User: The site on small ribosomal subunit protein eS24, from a Euryarchaeota archaeon, mixes greasy helical side chains with charged ones beside a strand. How does a nanobody cover the hydrophobic parts without burying polar groups that then lack partners?

The target is MEVKNRKENNLLNRVEIEFEIHHSQKPTPSRKEMINSVAKAEPGSKSELIVLKRVNTRFGQALTTGFAHVYSDIDSLKNTEMEYMINRHSSGEEEEMPPEGDESGGEE

The starting nanobody is QVQLVESGGGMVQPGGSLRLSCAASGFTSNSALESWVRRAPGKGPEWVSYILVSIGDTDYADSVKGRFTISRDNAKNTLYLQMNSLKPEDTALYYCARLSLDSPDPDADIWGQGTQVTVSS

Folding the sequences together gives this model.
């Protein structure tokens, strides 16, 4: 695994990691393998507080790229990720409502 | 794909109790945040409780602390919410939700259809 970018986000109490995995002659990494690799690259981190955000595999190049958020504590993980989850759900329900009766309150 | 189905809602008098269940179908991992969210009439969504499945860490909104208990049966892949000392303000549509921490796409969160809880005399 190569760390392409590392940014500390002190507002959200997380480290934001952009990574690449070259896996020529190997299968595409599992999600567990990617989390473990991020935990090794970020000493003192806890694997249960690592969230994979975006993973893309370029099969022709045997290349997997991705982003991970490494939270320092459970409260920071919970507060950020649950707010995001609720906002996505509200937006999805709003899109499925009939246009004439739409009482929009969701976030995009 | 994982699907969530809530059950156990109904009508109850103030001071009563209900136990909500949320059964997950399909493959799931322990790298997940599972939660209960409620939507009261005319109000937006309100987070109620979570469990971090991997370590069993839990917390509650202040409005329900001491009255509600979240738990999980890992063998049955089922999330529970025990609701005691129910009040009229607890009346809402209750959703369970699962956010996979190891699934890196926009569809990582899965929601159930909701189960209605009504607390009235």
């Amino acid at each position: 695994m190569e760390v392409k970018n590392r940014k500390e986000n002190n507002l959200l109490n997380r480290v934001e990691i952009e990574f690449e995995i070259h896996h020529s002659q190997k299968p595409t990494p599992s999600r567990k393998e990617m989390i473990n690799s991020v935990a090794k690259a970020e000493p003192g981190s806890k694997s249960e507080l690592i969230v994979l955000k975006r993973v893309n595999t370029r099969f022709g190049q045997a290349l997997t790229t991705g982003f991970a958020h490494v939270y320092s504590d459970i409260d920071s993980l919970k507060n950020t990720e649950m707010e995001y989850m609720i906002n996505r759900h509200s937006s999805g329900e709003e899109e499925e409502m009939p246009p004439e009766g739409d009482e929009s309150g969701g976030e995009e | 794909q994982v699907q969530l189905v809530e059950s156990g809602g109904g009508m109850v008098q103030p001071g009563g109790s209900l136990r909500l269940s949320c059964a997950a179908s399909g493959f799931t991992s322990n790298s997940a945040l599972e939660s209960w969210v409620r939507r009261a009439p005319g109000k937006g969504p309100e987070w109620v409780s979570y469990i971090l499945v991997s370590i069993g860490d839990t917390d509650y909104a202040d409005s329900v602390k001491g009255r509600f208990t979240i738990s999980r049966d890992n063998a049955k892949n089922t999330l529970y919410l025990q609701m005691n000392s129910l009040k009229p303000e607890d009346t809402a549509l209750y959703y369970c939700a699962r956010l996979s921490l190891d699934s890196p796409d926009p569809d990582a969160d899965i929601w159930g259809q909701g189960t209605q809880v009504t607390v009235s005399s």

Expert: It has to balance shape against polarity. All structures and binding outcomes here are computed rather than measured. Numbering is sequential along each chain, not an antibody scheme. Every edit is made to the binder's best version so far, the parent.

User: Does Ser54→Asn with Asp59→Glu raise, lower or preserve binding?

Expert: It lowers predicted binding. In the parent's CDR2, Ser54 grazes target Glu48, and Asp59 lies near the like charge of target Asp75. Glutamate keeps that charge, but the variant has no reliable pose to explain the loss.

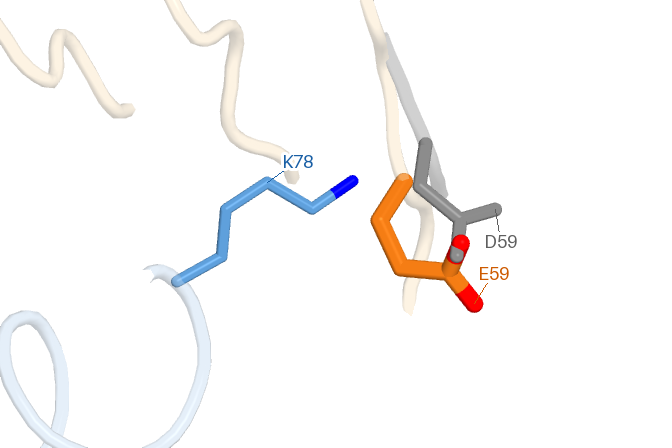
Asp59→Glu near target Lys78, with the old side chain gray, the new one orange and the target blue. These views use one predicted model apiece and draw its polar contacts as dashes; a bond that most other predictions lack is treated as absent in the text.

User: Is Leu101→Tyr with Ser103→Tyr an improvement or a regression?

Expert: A large predicted regression. In CDR3, Leu101 nestles against target Val51 and Leu77 and forms a backbone hydrogen bond with target Leu52, while Ser103 hardly reaches the target. Two aromatic rings may crowd this strand, though the variant's placement is uncertain.

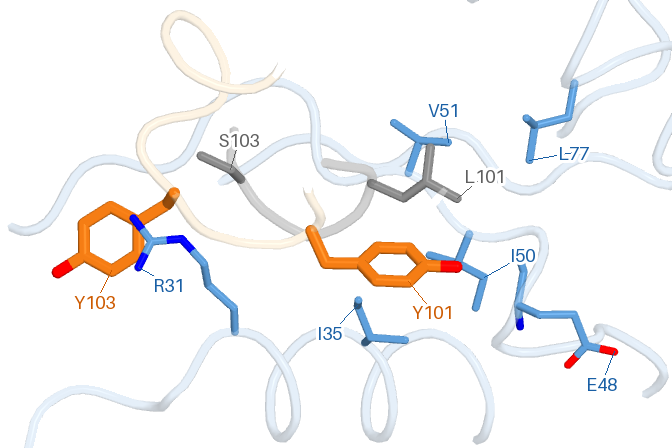
Leu101→Tyr and Ser103→Tyr laid onto the parent's pose, with target Arg31, Val51 and Leu77.

User: How do you rate Leu52→Phe with Ile55→Thr?

Expert: Harmful, the prediction says. Binder Leu52 rests on target Ile74, and binder Ile55 on target Glu48. Enlarging one and making the other smaller and more polar may spoil CDR2's fit, but no dependable pose emerges.

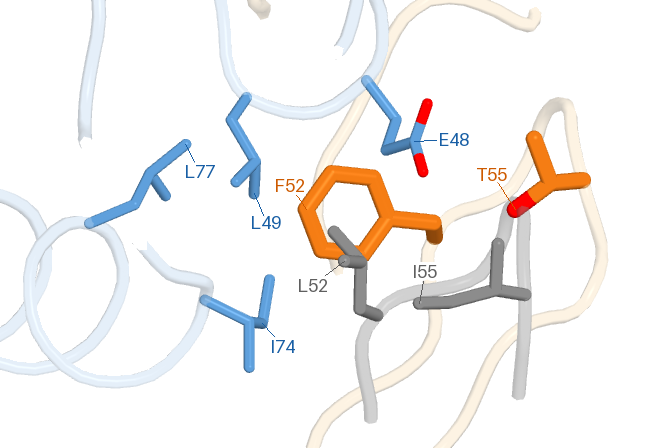
Leu52→Phe and Ile55→Thr with target Glu48, Leu49, Ile74 and Leu77.

User: Predict what Ser54→Arg with Asp109→Phe does to target engagement.

Expert: Weaker engagement is expected, so the starting design remains the parent. Ser54 is peripheral, but Asp109 in CDR3 touches target Met85 and forms a salt bridge with target Arg88. Phenylalanine cannot keep that bridge, and the new contacts are too uncertain to read.

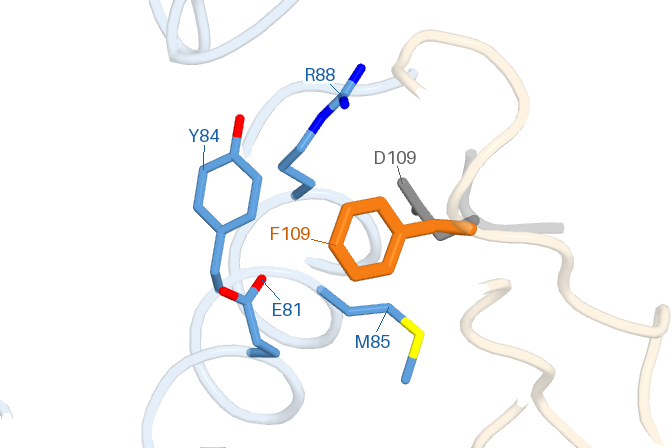
Asp109→Phe with target Glu81, Tyr84, Met85 and Arg88.

User: Is the variant with Tyr50→Pro and Asp105→Tyr the better binder?

Expert: Yes, predicted far better, and it becomes the parent. Tyr50 in CDR2 spans target Ile74, Lys78 and Met82, whereas proline touches only Met82. In CDR3, Asp105 skims target Lys53, whereas tyrosine lies against target Tyr84 and Arg88. Less bulk at 50 may let the helical face settle closer, and Tyr105 adds ring contact, but this trial cannot divide the credit.

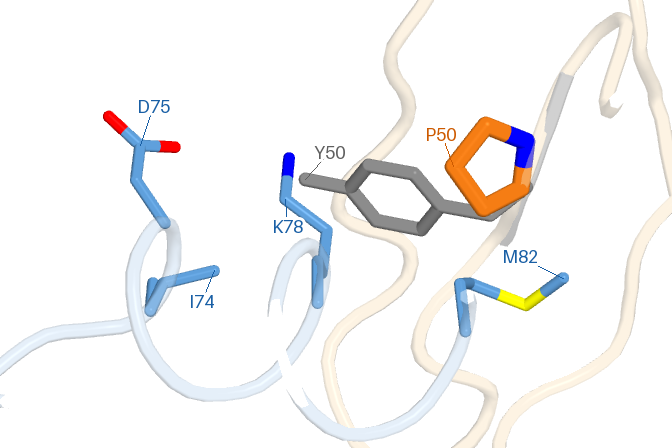
Tyr50→Pro with target Ile74, Asp75, Lys78 and Met82.

User: Which way does binding move with Ser31→His and Asp109→Val?

Expert: Upward in the prediction, and both edits carry forward. Ser31 in CDR1 has no lasting contact, while histidine meets target Ile35 and Glu48 and hydrogen-bonds to the backbone of target Ile50. Val109 gives up the salt bridge but lies against target Tyr84 and Arg88, which suggests the charge pairing is dispensable.

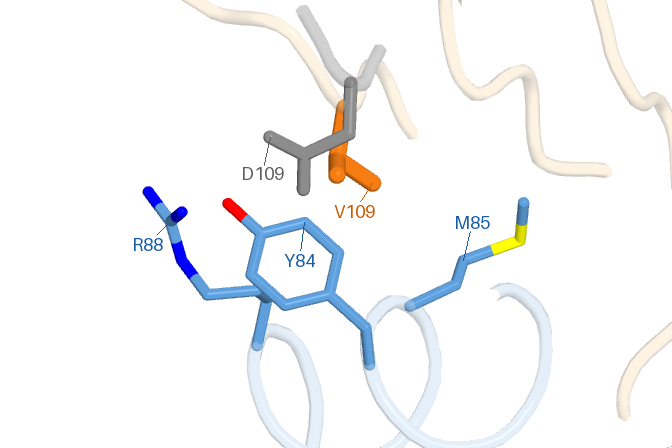
Asp109→Val with target Tyr84, Met85 and Arg88.

User: Does His31→Asn with Ser103→Leu raise, lower or preserve binding?

Expert: It sharply lowers predicted binding. Asn31 only brushes target Ile35, losing the contact with target Glu48 and the backbone bond. Leu103 touches target Arg31 more fully than serine, apparently without making up for the shorter reach at binder position 31.

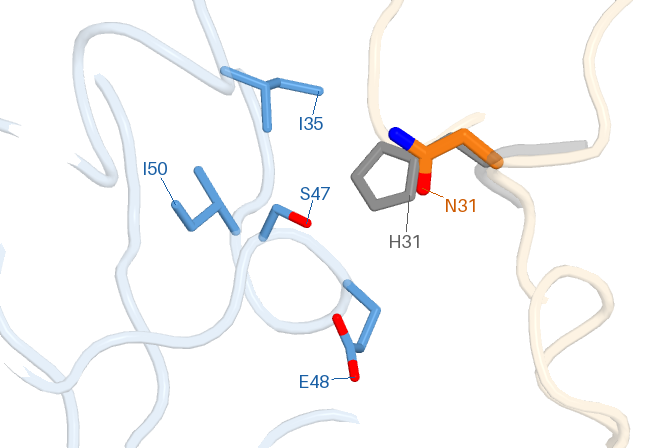
His31→Asn with target Ile35, Ser47, Glu48 and Ile50.

User: Is Asp102→Pro with Ser103→Gln an improvement or a regression?

Expert: A large computed regression. Binder Asp102 leans on target Arg31 and hydrogen-bonds to it through its own backbone, while Ser103 just grazes it. Proline may distort this stretch of CDR3, but there is no trustworthy pose to confirm that.

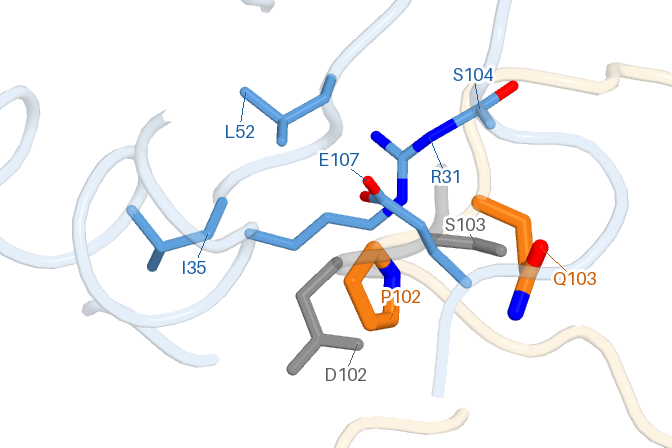
Asp102→Pro and Ser103→Gln with target Arg31, Ile35 and Leu52.

User: How do you rate Asp59→Glu with Pro104→Arg?

Expert: Very harmful, by prediction. Glu59 loses the salt bridge that this parent's Asp59 makes with target Lys78, yet stays near target Asp75. Pro104 sits against target Arg31 and Val55, whereas arginine scarcely reaches the former, and the binder shifts. Lost packing and two neighbouring positive charges may both contribute.

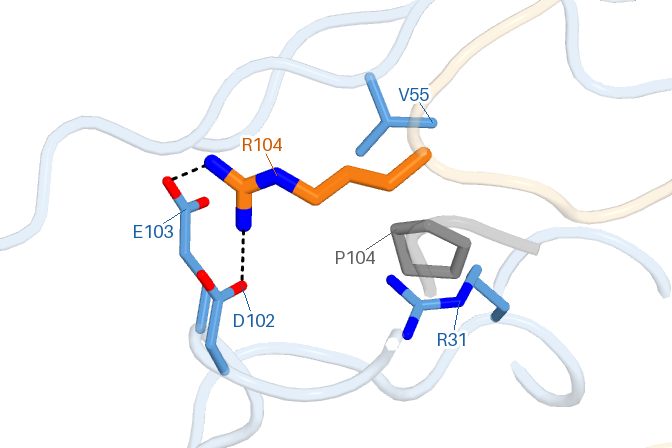
Pro104→Arg with target Arg31 and Val55.

User: Predict the consequence of Pro50→Tyr with Arg98→Gln.

Expert: Much weaker engagement is expected. Tyr50 touches target Lys78 as well as Met82, while Gln98 in CDR3 loses arginine's faint contact with target Met85. The backbone bond from binder Thr58 to target Lys78 also disappears. This fits a penalty for bulk at 50, although Gln98 may share the blame.

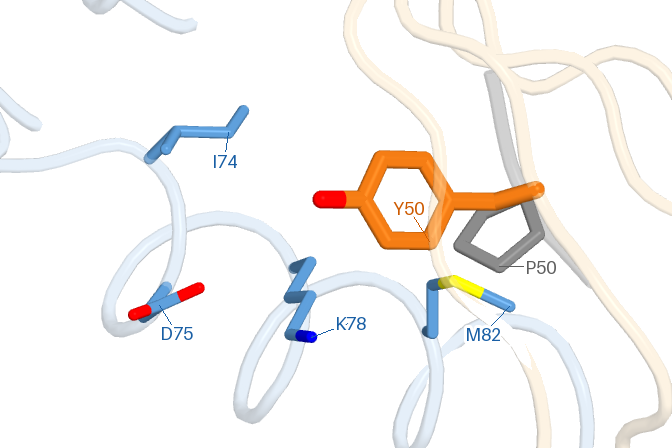
Pro50→Tyr with target Ile74, Asp75, Lys78 and Met82.

User: Is the variant with His31→Asn and Leu101→Phe the better binder?

Expert: No, predicted far worse. Phe101 keeps leucine's contacts with target Val51, Leu77 and the Leu52 backbone. Asn31 again lets go of target Glu48 and Ile50, making it the likelier cause.

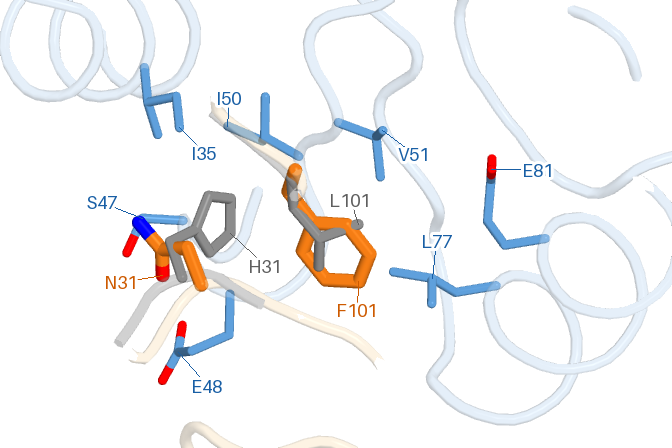
Leu101→Phe and His31→Asn with target Ile35, Glu48, Ile50, Val51 and Leu77.

User: Which way does binding move with His31→Leu and Ser100→Glu?

Expert: Steeply downward, as modelled. Leucine's side chain cannot hydrogen-bond to target Ile50 and only skims target Ile35. In CDR3, Glu100 gains a salt bridge with target Arg31 where serine has no stable contact, but that seems insufficient to replace the histidine.

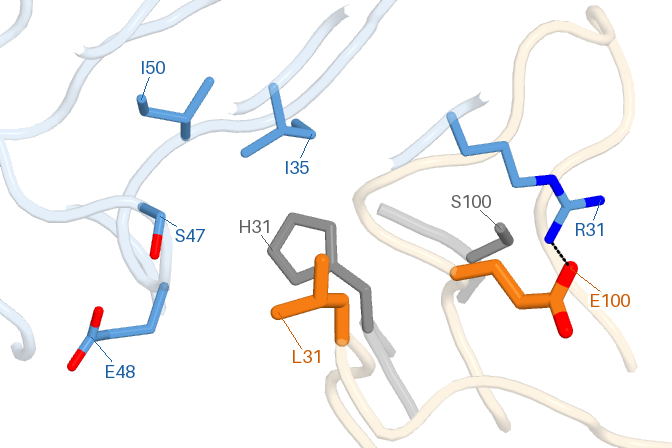
His31→Leu and Ser100→Glu with target Arg31, Ile35, Glu48 and Ile50.

User: Does Leu101→Tyr with Tyr105→Arg raise, lower or preserve binding?

Expert: It greatly lowers predicted binding. Tyr101 keeps target Val51 and hydrogen-bonds to target Glu81, but loses target Leu77 and the backbone pairing with target Leu52 as the binder shifts. Tyr105 only grazes target Arg31 in this parent, and arginine finds no steady partner. Since phenylalanine at 101 keeps the pairing, the hydroxyl may be what displaces the loop.

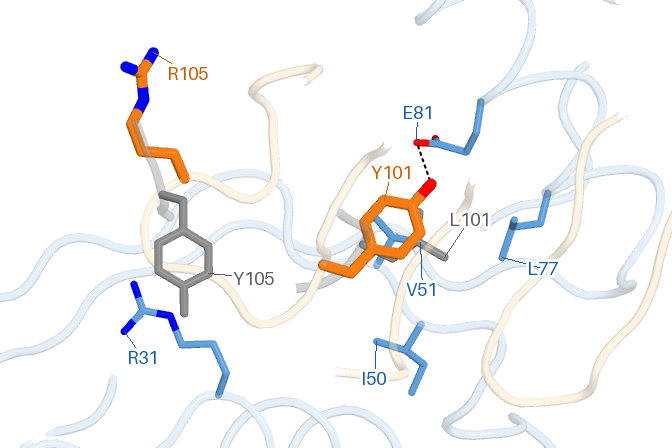
Leu101→Tyr and Tyr105→Arg with target Arg31, Val51, Leu77 and Glu81.

User: Is Ser35→Ala with Asp57→Tyr an improvement or a regression?

Expert: A predicted improvement, and the new parent. Asp57 in CDR2 touches target Ile74 and pairs with target Lys78, but sits near the negative target Asp75. Tyrosine keeps the Ile74 contact and gives up the salt bridge while hydrogen-bonding to Asp75, plausibly turning repulsion into attraction. Ala35 in CDR1 loses serine's contact with target Met82, and its share is unclear.

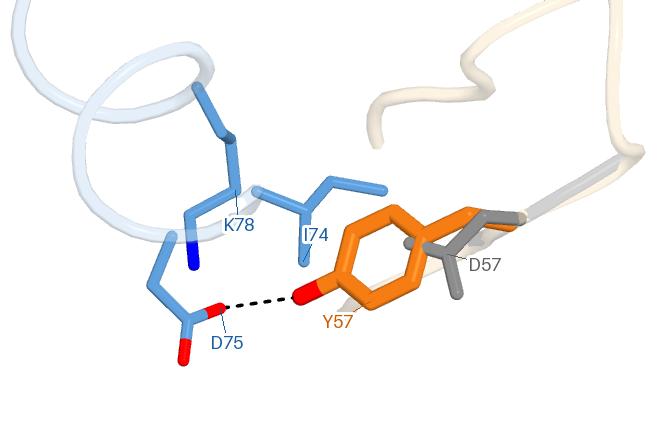
Asp57→Tyr, with the old binder laid onto the new pose, beside target Ile74, Asp75 and Lys78.

User: How do you rate Pro50→Ala with Ser54→Asp?

Expert: Most likely neutral, by prediction, so the parent stays. Pro50 touches target Lys78 and Met82, while alanine merely brushes Met82. Asp54 loses a faint contact with target Glu48. Smallness at binder position 50 may therefore matter more than proline's ring.

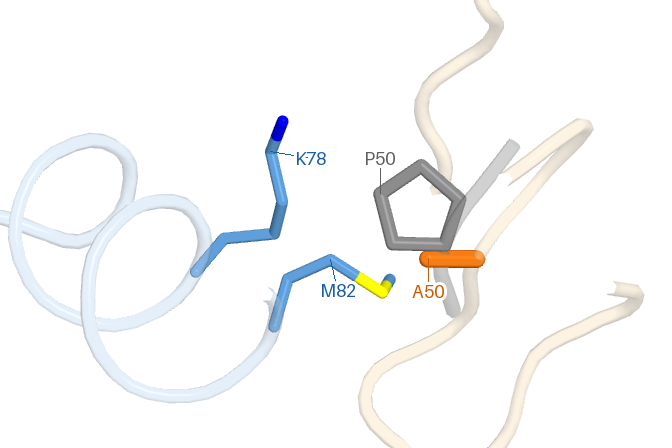
Pro50→Ala with target Lys78 and Met82.

User: Predict the consequence of His31→Tyr with Tyr57→Asp.

Expert: Much weaker engagement is expected. Tyr31 keeps histidine's partners and adds a hydrogen bond to the backbone of target Ser47, so its contacts do not explain the drop. Asp57 regains the bridge to target Lys78 but puts a negative charge back beside target Asp75, which may be the main cost.

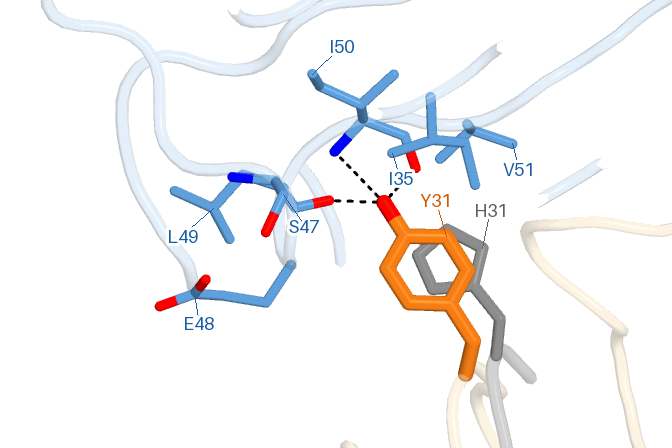
His31→Tyr with target Ile35, Ser47, Glu48 and Ile50.

User: Is the variant with His31→Asn and Tyr57→Glu the better binder?

Expert: No, predicted far worse. Asn31 retains only a light touch on target Ile35, and Glu57 stays on target Ile74 without bonding to target Asp75. Each position loses a hydrogen bond, so both may contribute.

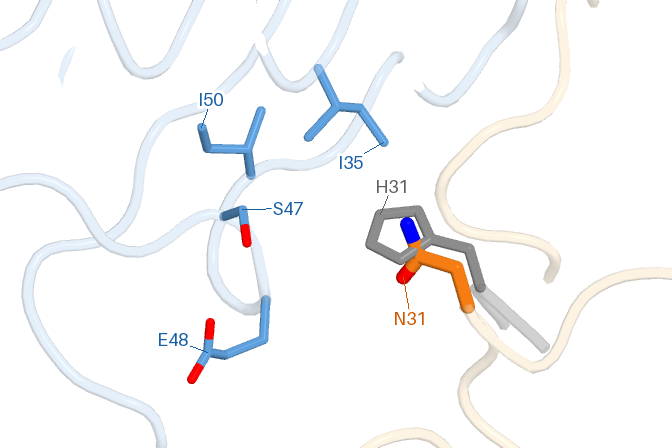
His31→Asn with target Ile35, Ser47, Glu48 and Ile50.

User: Which way does binding move with Tyr57→Leu and Leu99→His?

Expert: Downward, as computed. Leu57 covers target Ile74 but cannot bond to target Asp75. In CDR3, His99 keeps leucine's contacts with target Glu81, Tyr84 and Met85 and adds a hydrogen bond to Glu81. Losing the hydroxyl at 57, or burying a polar ring at 99, may outweigh that gain.

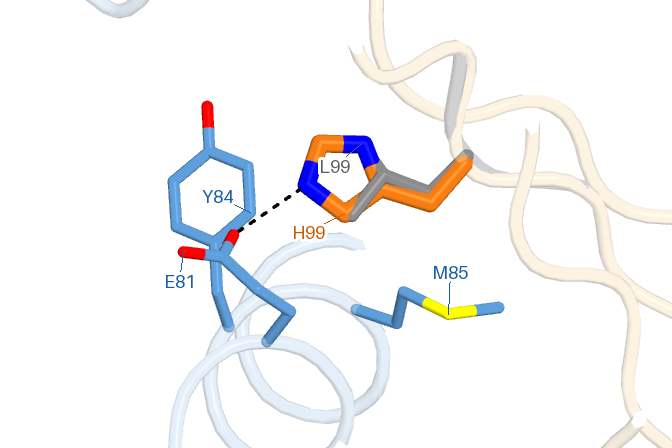
Leu99→His, with the old binder laid onto the new pose, beside target Glu81, Tyr84 and Met85.

User: Does Tyr57→Arg with Val109→Pro raise, lower or preserve binding?

Expert: It lowers predicted binding considerably. Arg57 touches target Ile74 but loses the bond to target Asp75 and forms no salt bridge in its place. Pro109 keeps valine's contacts with target Tyr84, Met85 and Arg88, though binder Ala97 slips off Met85, perhaps reflecting strain in CDR3.

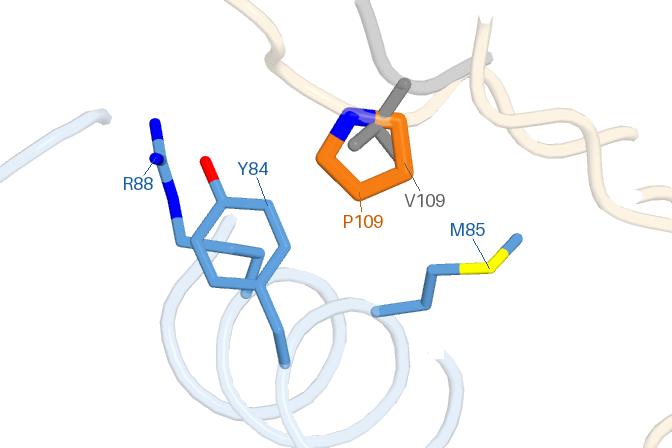
Val109→Pro with target Tyr84, Met85 and Arg88.

User: Which design comes out best overall?

Expert: The one carrying Ser31→His, Ser35→Ala, Tyr50→Pro, Asp57→Tyr, Asp105→Tyr and Asp109→Val. It is predicted to bind far better than the start, with a confidently modelled interface.

Its sequence is QVQLVESGGGMVQPGGSLRLSCAASGFTSNHALEAWVRRAPGKGPEWVSPILVSIGYTDYADSVKGRFTISRDNAKNTLYLQMNSLKPEDTALYYCARLSLDSPYPDAVIWGQGTQVTVSS

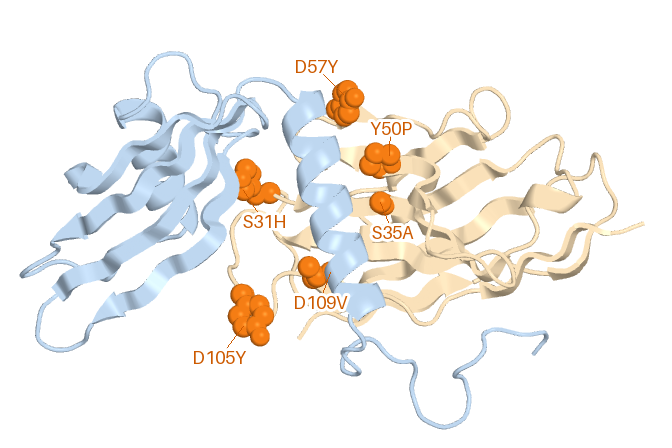
The whole final complex, with the target pale blue, the binder pale orange and the side chains that differ from the start as orange spheres.

User: What does this target want from a binder?

Expert: The predictions favor hydrophobic cover for the target's helical face around Met82, Tyr84, Met85 and Ile86, supplied by binder Leu33, Trp47, Leu99, Val109 and Trp111. Beside these, binder position 50 does best with something compact, proline or alanine. In CDR3, they favor Leu101 pairing its backbone with target Leu52, and Asp102 and Pro104 resting against target Arg31.

They also favor two rings that combine packing with a hydrogen bond: binder His31 reaching the backbone of target Ile50, and binder Tyr57 covering target Ile74 while bonding to Asp75. Because the edits come in pairs, these single-position preferences remain inferences.

The predictions argue against asparagine or leucine at binder position 31, tyrosine at 50 or 101, a charge at 57, proline at 102 and arginine at 104. They also disfavor giving up either ring for a salt bridge.